# Editing a minibinder against ribonuclease VapC

The target was ribonuclease VapC from Actinomycetota: MDRVASPGRRQLRERSGGHPAGGRAADIGVALLIDTSLLVAFERDDAAVESLGDEERAISVVTVSELLHGVLRVRGPQQMRRRAVVETILAAFDAIPITEPVARIHAEIWARLSARGSVIGNHDLWIAATALSYGFGVATRNARDFERVAGLRVLGFAA

The starting binder was: MSEIEKEIEKLVYYYQEMKKIEKELEEDKDEEKKEEKEKEKRQIKFYMRESLRKIRKLRKELQ

Backbone model:
């Protein structure tokens, strides 16, 4: 709530990460990029939001696309109902764009994973690249997928 | 209509009101009116958030 109402989203891009005492998000010392899997959990339960503590939070524009794709696939009056829910959730976060620096990091990760025969989802790879580009950790319910990315700080949440 | 369905329709109403205000903000150049509309937008966002919390609670009660 206070995170998304704050103009301080530019501060997240300009900072090397927060250094507050306490909490698991504070233990990794940087702002968190919330992946799609965890954001979907927020639809059902505020407890996951509270477990992140007071750390600055963001999402990727990829997550925006994933959630809105789900809305646009719904036919009839259910589409507007789904949209209202999704837009309420999205309004709580700033969305980080894909930039050329992000794309360069994406290519590096992709090449390294390919060399090992490792697979990560296309959208998750963009989320990981965004997080590395900005010095963010990733908060996710799919920690094993993201832990394959070297140098990425991962905060995992059980399903 | 169930309580969940009624609350979802309320959330749809708030979302539509927010979109109207966003359009008015794009079209209006009066700074005092923009400030008042921004206050209304914040209030509507609060109501949307509370409506979503109620939907979640009602769903848990059905479990």
């Amino acid at each position: 709530m206070d995170r998304v109402a704050s103009p301080g989203r530019r501060q997240l891009r300009e900072r090397s990460g927060g250094h507050p005492a306490g909490g698991r998000a504070a233990d990794i010392g940087v702002a968190l990029l919330i992946d799609t899997s965890l954001l979907v959990a927020f639809e059902r339960d505020d407890a996951a939001v509270e477990s992140l503590g007071d750390e600055e939070r963001a999402i990727s524009v990829v997550t925006v696309s994933e959630l809105l794709h789900g809305v646009l696939r719904v036919r009839g009056p259910q589409q507007m109902r789904r949209r209202a829910v999704v837009e309420t959730i999205l309004a709580a976060f700033d969305a980080i764009p894909i930039t050329e620096p992000v794309a360069r990091i994406h290519a590096e990760i992709w090449a390294r994973l390919s060399a090992r025969g490792s697979v990560i989802g296309n959208h998750d790879l963009w989320i990981a690249a965004t997080a590395l580009s900005y010095g963010f950790g990733v908060a996710t319910r799919n920690a094993r997928d993201f832990e394959r990315v070297a140098g990425l700080r991962v905060l995992g949440f059980a399903a | 209509m169930s309580e969940i369905e009624k609350e979802i329709e309320k959330l749809v109403y708030y979302y539509q009101e927010m979109k109207k205000i966003e359009k008015e903000l794009e079209e209006d150049k009066d700074e005092e009116k923009k400030e008042e509309k921004e206050k209304e937008k914040r209030q509507i966002k609060f109501y949307m958030r509370e409506s979503l919390r109620k939907i979640r609670k009602l769903r848990k009660e059905l479990q």

All structures and binding effects described here were predicted, and none were measured.

Mutant 1 had leucine in place of Phe46, methionine in place of Arg49 and tyrosine in place of Arg59, all on the binder's second helix. Its affinity was estimated to be lower than that of the running best, the starting design. Met49 traded arginine's glancing contact with target Thr88 for packing against target Ala92, Tyr59 just reached target Glu43, and neither residue at 46 engaged steadily. These contacts did not explain the loss.

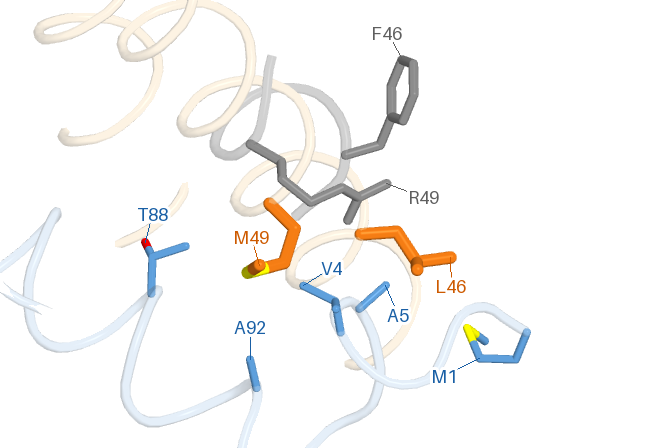
Met49 and Leu46 near target Thr88 and Ala92, with old side chains gray, new ones orange and target residues blue. In every panel, a dashed line is a polar contact in that particular model; a bond that most other predictions lack is treated as absent in the text.

Mutant 2, with tyrosine in place of Ile8 on the first helix, was likely an improvement. Isoleucine had touched only target Arg81, whereas tyrosine also lay against target Val85. The broader ring presumably covered more nonpolar surface, outweighing the loss of binder Glu9's salt bridge to Arg81. This became the running best.

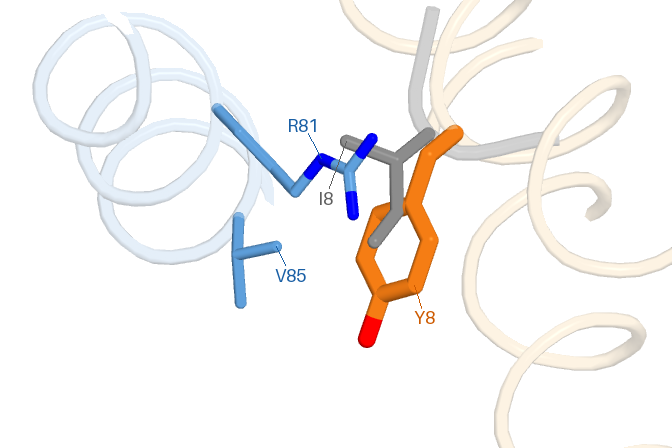
Tyrosine in place of Ile8, beside target Arg81 and Val85.

Mutant 3 had glycine in place of Tyr8, aspartate in place of Tyr15 and tyrosine in place of Arg56. Its predicted affinity trailed the running best by far, and no reliable pose emerged. The edits removed two rings that had rested on the target helix spanning Met80 to Glu87, plus a salt bridge to target Asp46. Any of these could have mattered.

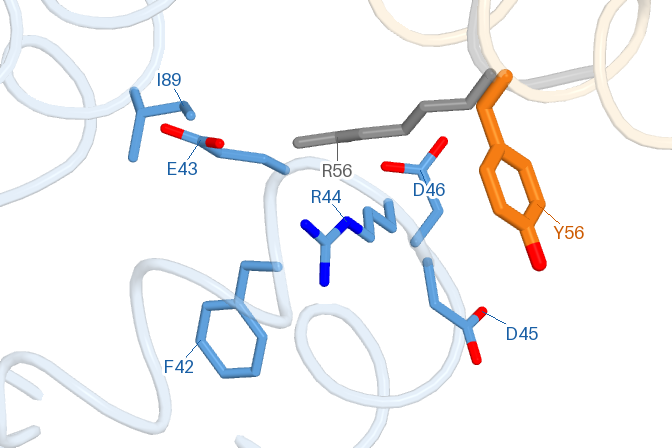
Tyrosine in place of Arg56, overlaid on the earlier pose near target Phe42 and Asp46.

Mutant 4 had isoleucine in place of Tyr8, lysine in place of Arg49 and aspartate in place of Arg56. What this did in the prediction was reduce binding sharply, leaving the binder's placement uncertain. Ile8 had been tolerated originally and lysine kept the charge at 49, so suspicion fell on Asp56, a negative charge where arginine had paired with target Asp46.

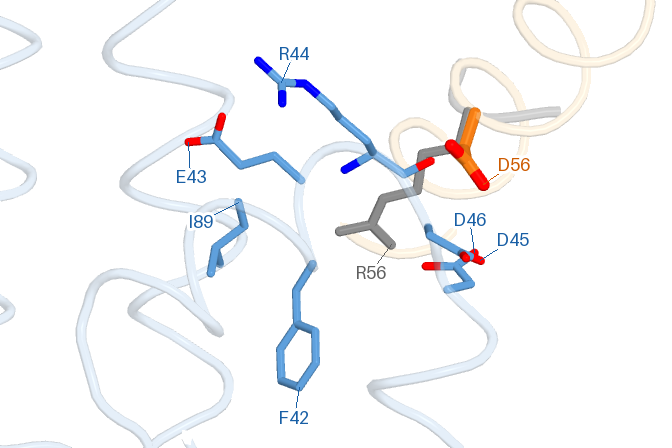
Aspartate in place of Arg56, overlaid on the earlier pose near target Glu43, Asp45 and Asp46.

Mutant 5 had only aspartate in place of Tyr15, and appeared in the model to underperform the running best badly. Tyrosine had spanned target Met80, Arg83, Ala84 and Glu87. Aspartate reached just Ala84 and Glu87, bringing like charges together. Lost packing and repulsion probably both contributed, and new contacts elsewhere did not compensate.

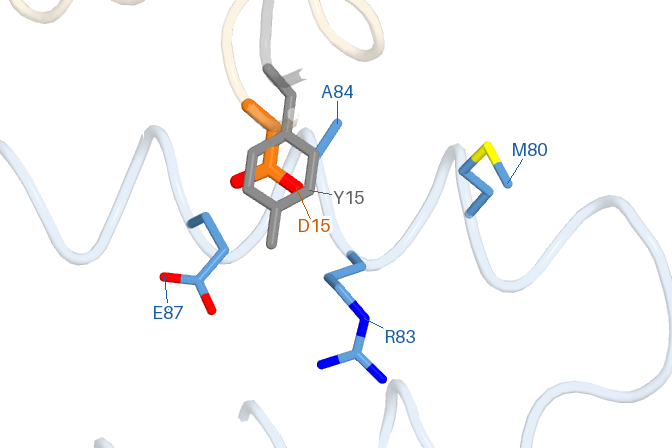
Aspartate in place of Tyr15, beside target Met80, Arg83, Ala84 and Glu87.

Mutant 6 had lysine in place of Glu5, asparagine in place of Tyr15 and lysine in place of Arg53. Its affinity was estimated to be far below that of the running best, with no dependable pose. Lys5 reversed a charge that had paired with target Arg81, and Asn15, though neutral, lacked the ring's breadth. Arg53 had made no lasting contact.

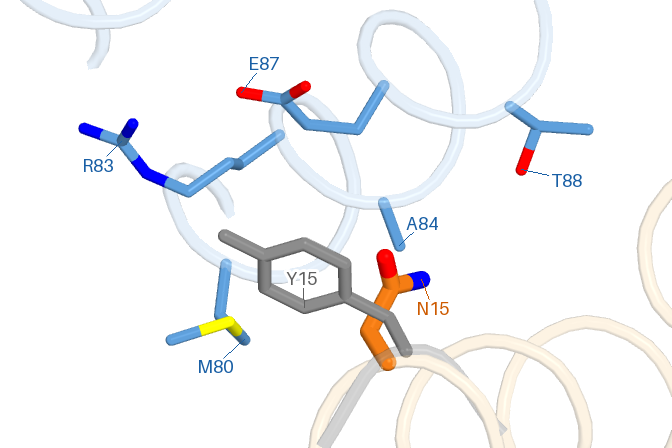
Asparagine in place of Tyr15, overlaid on the earlier pose near target Met80, Arg83, Ala84 and Glu87.

Mutant 7, with valine in place of Met48 on the second helix, was likely a major setback. Methionine had rested against target Thr88, and without it the binder could not be placed with confidence. Valine is shorter and, being branched near the backbone, less suited to a helix, so it may have cost both reach and stability.

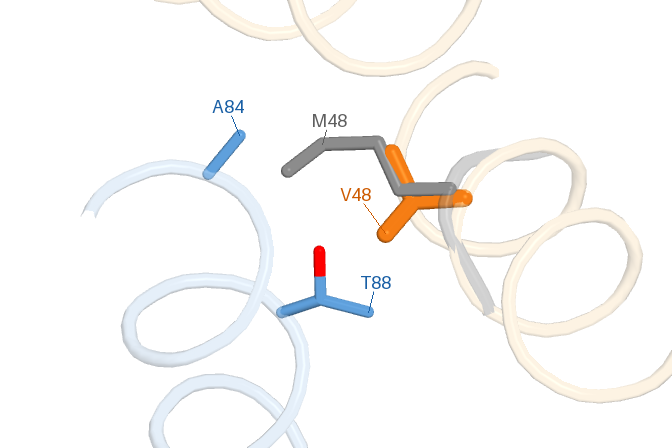
Valine in place of Met48, overlaid on the earlier pose near target Ala84 and Thr88.

Mutant 8 had valine in place of Leu11, histidine in place of Tyr15 and tyrosine in place of Arg56. Its computed affinity fell far short of the running best, and the pose was unresolved. The edits shortened the side chain over target Ala84 and Val85, shrank the ring at 15 and removed the charge facing target Asp46. Their effects could not be separated.

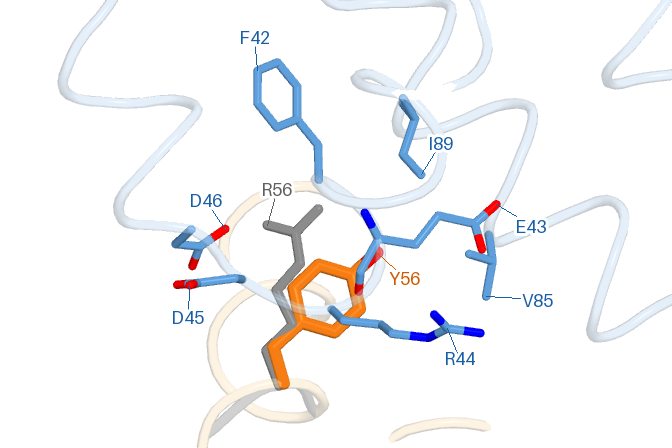
Tyrosine in place of Arg56, overlaid on the earlier pose near target Phe42, Glu43 and Asp46.

Mutant 9 had aspartate in place of Glu9, leucine in place of Gln16 and tyrosine in place of Arg59. Their predicted effect was to boost binding. Asp9 regained the salt bridge to target Arg81, and Leu16 settled against nonpolar target Met80, which glutamine had only brushed. Unlike the unengaged arginine, Tyr59 lay against target Glu43 and Arg44, hydrogen bonding to the latter. Binder Arg56 also gained a salt bridge to target Glu50. All three edits were carried forward, though none could be credited alone.

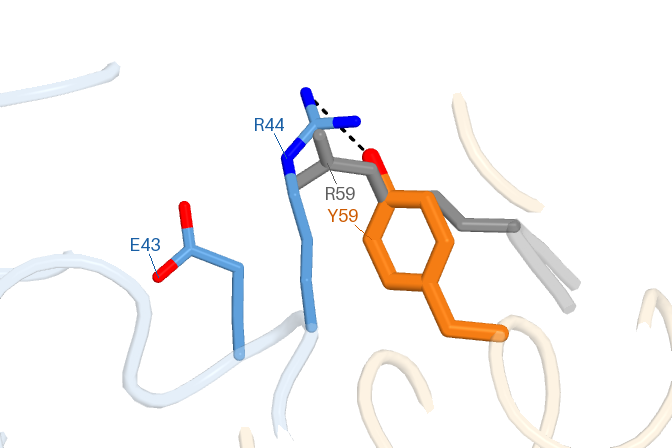
Tyrosine in place of Arg59, beside target Glu43 and Arg44.

Mutant 10 had valine in place of Tyr15, arginine in place of Ile55 and serine in place of Lys60. With these, the modelled binder appeared to underperform the running best severely and had no trustworthy pose. Valine, although nonpolar, was probably too small to replace the ring. The edits also disturbed Ile55's packing against target Glu43 and removed Lys60's salt bridge to target Glu50.

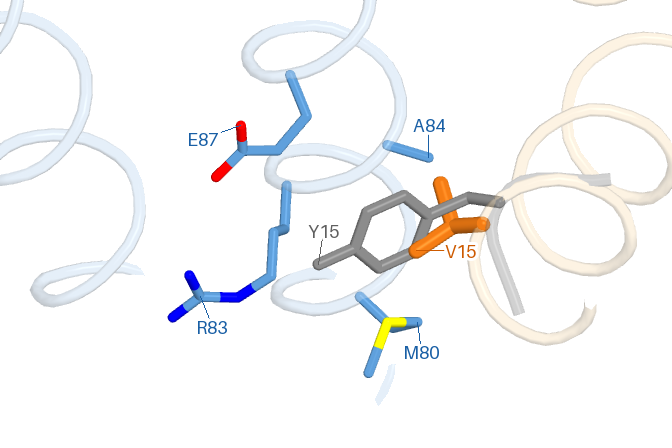
Valine in place of Tyr15, overlaid on the earlier pose near target Met80, Arg83, Ala84 and Glu87.

Mutant 11 had only methionine in place of Arg49, and its affinity was estimated to be close to that of the running best. Methionine sat against target Thr88, which arginine had grazed, and binder Lys45 picked up target Ala91. The extra packing seemed to add little, and the edit was not kept.

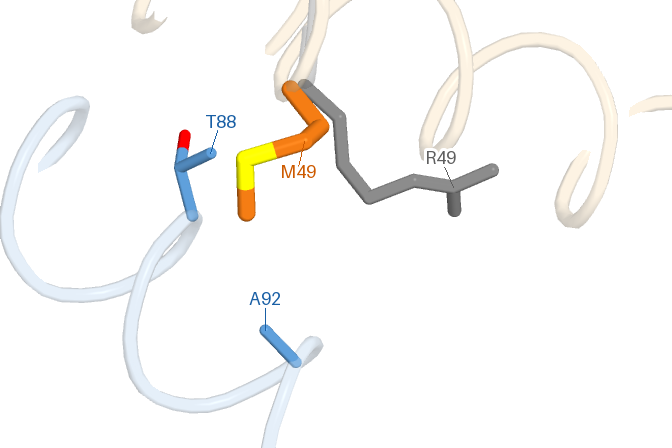
Methionine in place of Arg49, near target Thr88 and Ala92.

Mutant 12, with proline in place of Val12, was likely a large setback. Valine had nestled against target Met80 and Arg81, and the mutant had no convincing pose. Proline cannot donate a backbone hydrogen bond, so it probably distorted the first helix amid its target-facing residues.

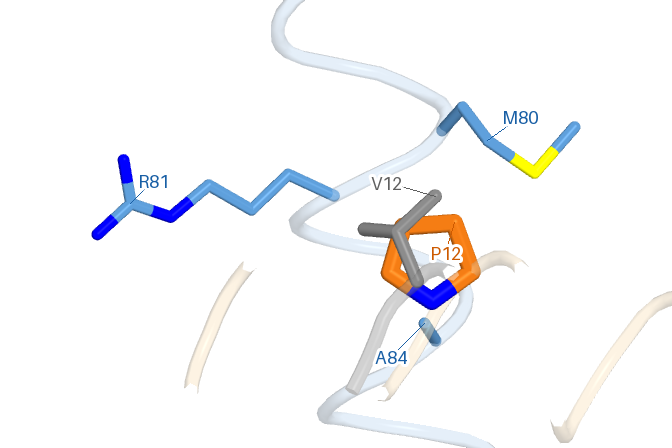
Proline in place of Val12, near target Met80, Arg81 and Ala84.

Mutant 13 had valine in place of Leu11, arginine in place of Val12 and asparagine in place of Tyr59. Its expected affinity lagged far behind the running best, and its position was uncertain. Arg12 put a bulky positive group where valine had met target Arg81, plausibly causing crowding and repulsion. Smaller residues at 11 and 59 may also have lost packing at both ends of the site.

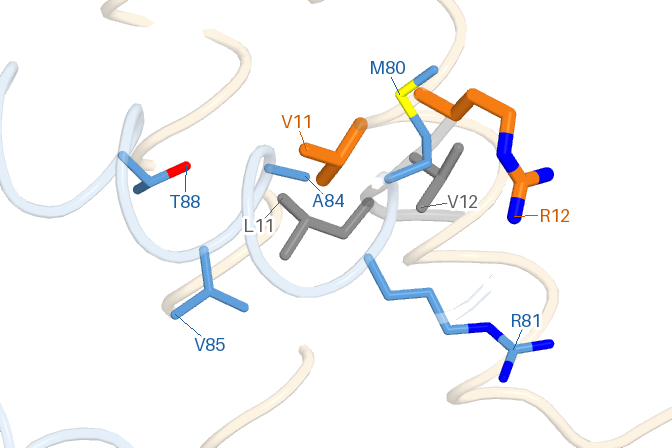
Val11 and Arg12, near target Met80, Arg81, Ala84 and Val85.

Mutant 14 had methionine in place of Glu5, valine in place of Leu11 and valine in place of Arg56. What these did, by computation, was cut binding heavily, leaving no credible pose. Nonpolar residues at 5 and 56 could not replace the salt bridges to target Arg81 and Glu50, or arginine's hydrogen bond to the backbone of target Phe42. Val11 again remained a suspect.

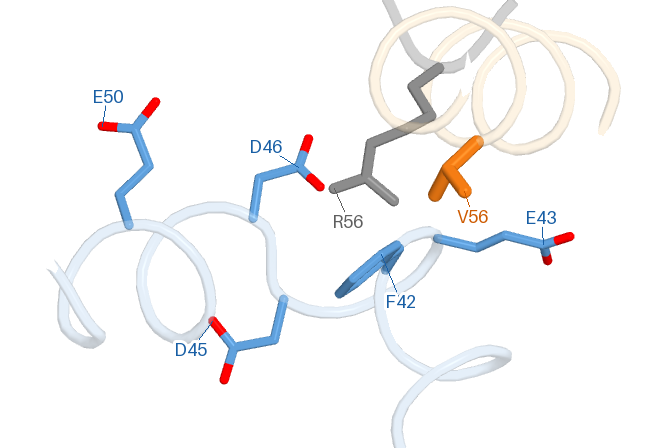
Valine in place of Arg56, near target Phe42, Glu43 and Glu50.

Mutant 15 had aspartate in place of Glu5, isoleucine in place of Lys45 and methionine in place of Arg49. With these, the binder was predicted to outbind the running best. Asp5 kept the salt bridge to target Arg81, and Ile45 lightly touched target Ala91. Met49 now lay against target Pro7, Thr88, Ala91 and Ala92, a largely nonpolar patch. Since Met49 alone had been neutral, the gain seemed to need one or both companions. All three were kept.

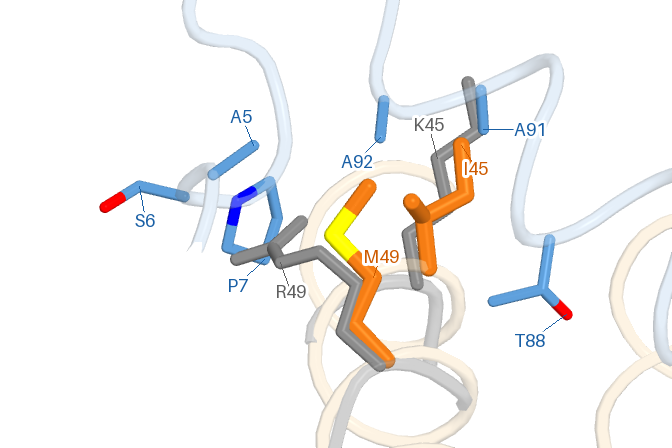
Met49 and Ile45, near target Pro7, Thr88, Ala91 and Ala92.

Mutant 16 had glutamate in place of Tyr59, asparagine in place of Lys60 and glutamate in place of Gln63, at the binder's C-terminal end. Its affinity was estimated to be lower than that of the running best. Tyr59's contacts with target Glu43 and Arg44 vanished, as did Lys60's salt bridge to target Glu50, and neither glutamate engaged. The pose shifted, and binder Tyr8 lost target Val85. A more negative tail probably suited this acidic region poorly.

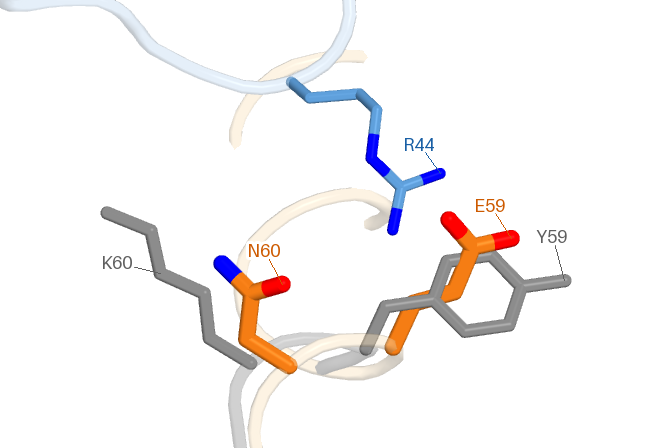
Asn60 and Glu59 near target Arg44, with the old binder overlaid on the new pose.

Mutant 17, with alanine in place of Leu11, phenylalanine in place of Arg53 and threonine in place of Ile55, was likely a severe setback. No clear pose was found. Ala11 and Thr55 offered less nonpolar bulk where their predecessors had met target Ala84, Val85 and Glu43. Arg53 had not been engaged, so the ring's role was unclear.

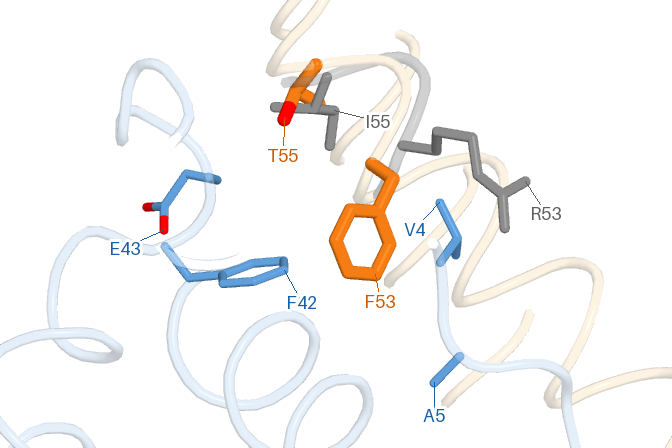
Phe53 and Thr55, overlaid on the earlier pose near target Val4, Ala5, Phe42 and Glu43.

Mutant 18 had asparagine in place of Asp5, glutamine in place of Leu11 and methionine in place of Arg56. Its predicted affinity trailed the running best. Asn5 held target Arg81 by a hydrogen bond instead of a salt bridge, while Gln11 kept leucine's packing and hydrogen bonded to target Thr88. Met56 still lay against target Phe42 and Glu43 but lost the backbone hydrogen bonds and the salt bridge to target Glu50. Retaining length at 11 and 56 may have softened the loss.

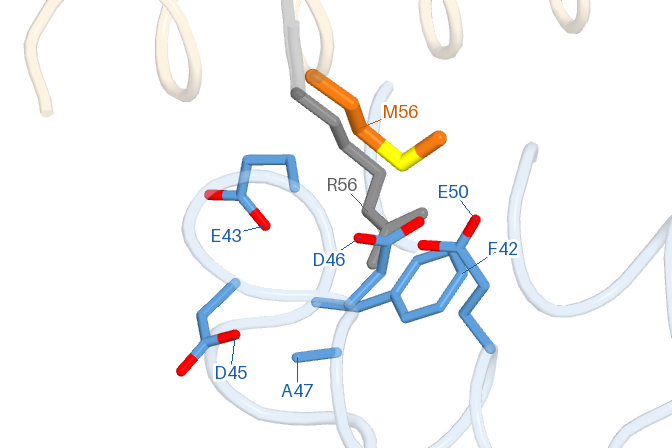
Methionine in place of Arg56, near target Phe42, Glu43, Asp46 and Glu50.

The overall best was mutant 15, which combined Asp5, Tyr8, Asp9, Leu16, Ile45, Met49 and Tyr59. It had a confidently modelled interface and was predicted to bind far better than the start. Its sequence was: MSEIDKEYDKLVYYYLEMKKIEKELEEDKDEEKKEEKEKEKRQIIFYMMESLRKIRKLYKELQ

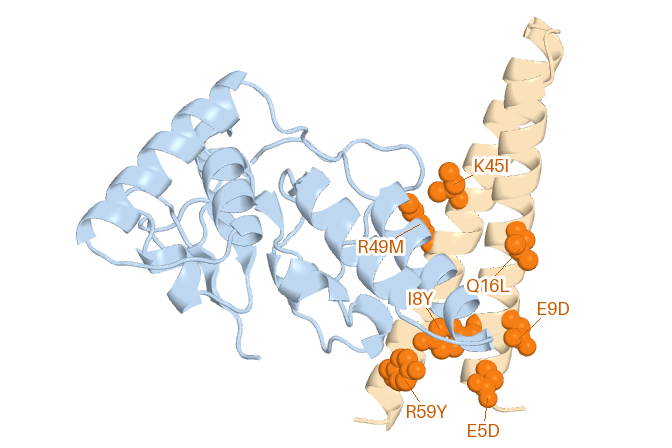
The final complex, with the target pale blue, the binder pale orange and side chains that differ from the start as orange spheres.

Against the target helix from Met80 to Ala92, the predictions favored broad, mostly nonpolar packing. Single edits supported tyrosine at binder positions 8 and 15, valine over proline at 12 and methionine over valine at 48. Leu11, Leu16, Met49 and Leu52 extended that surface, while acidic residues at 5 and 9 paired with target Arg81. Against the target stretch from Phe42 to Glu50, the predictions favored positive side chains at binder positions 56 and 60, with Ile55 and Tyr59 packing alongside, although this evidence came from combined edits. They argued against shrinking residues 11, 15 or 48, breaking the first helix with proline, and placing like charges beside target Arg81, Glu87 or the acidic residues around Asp46.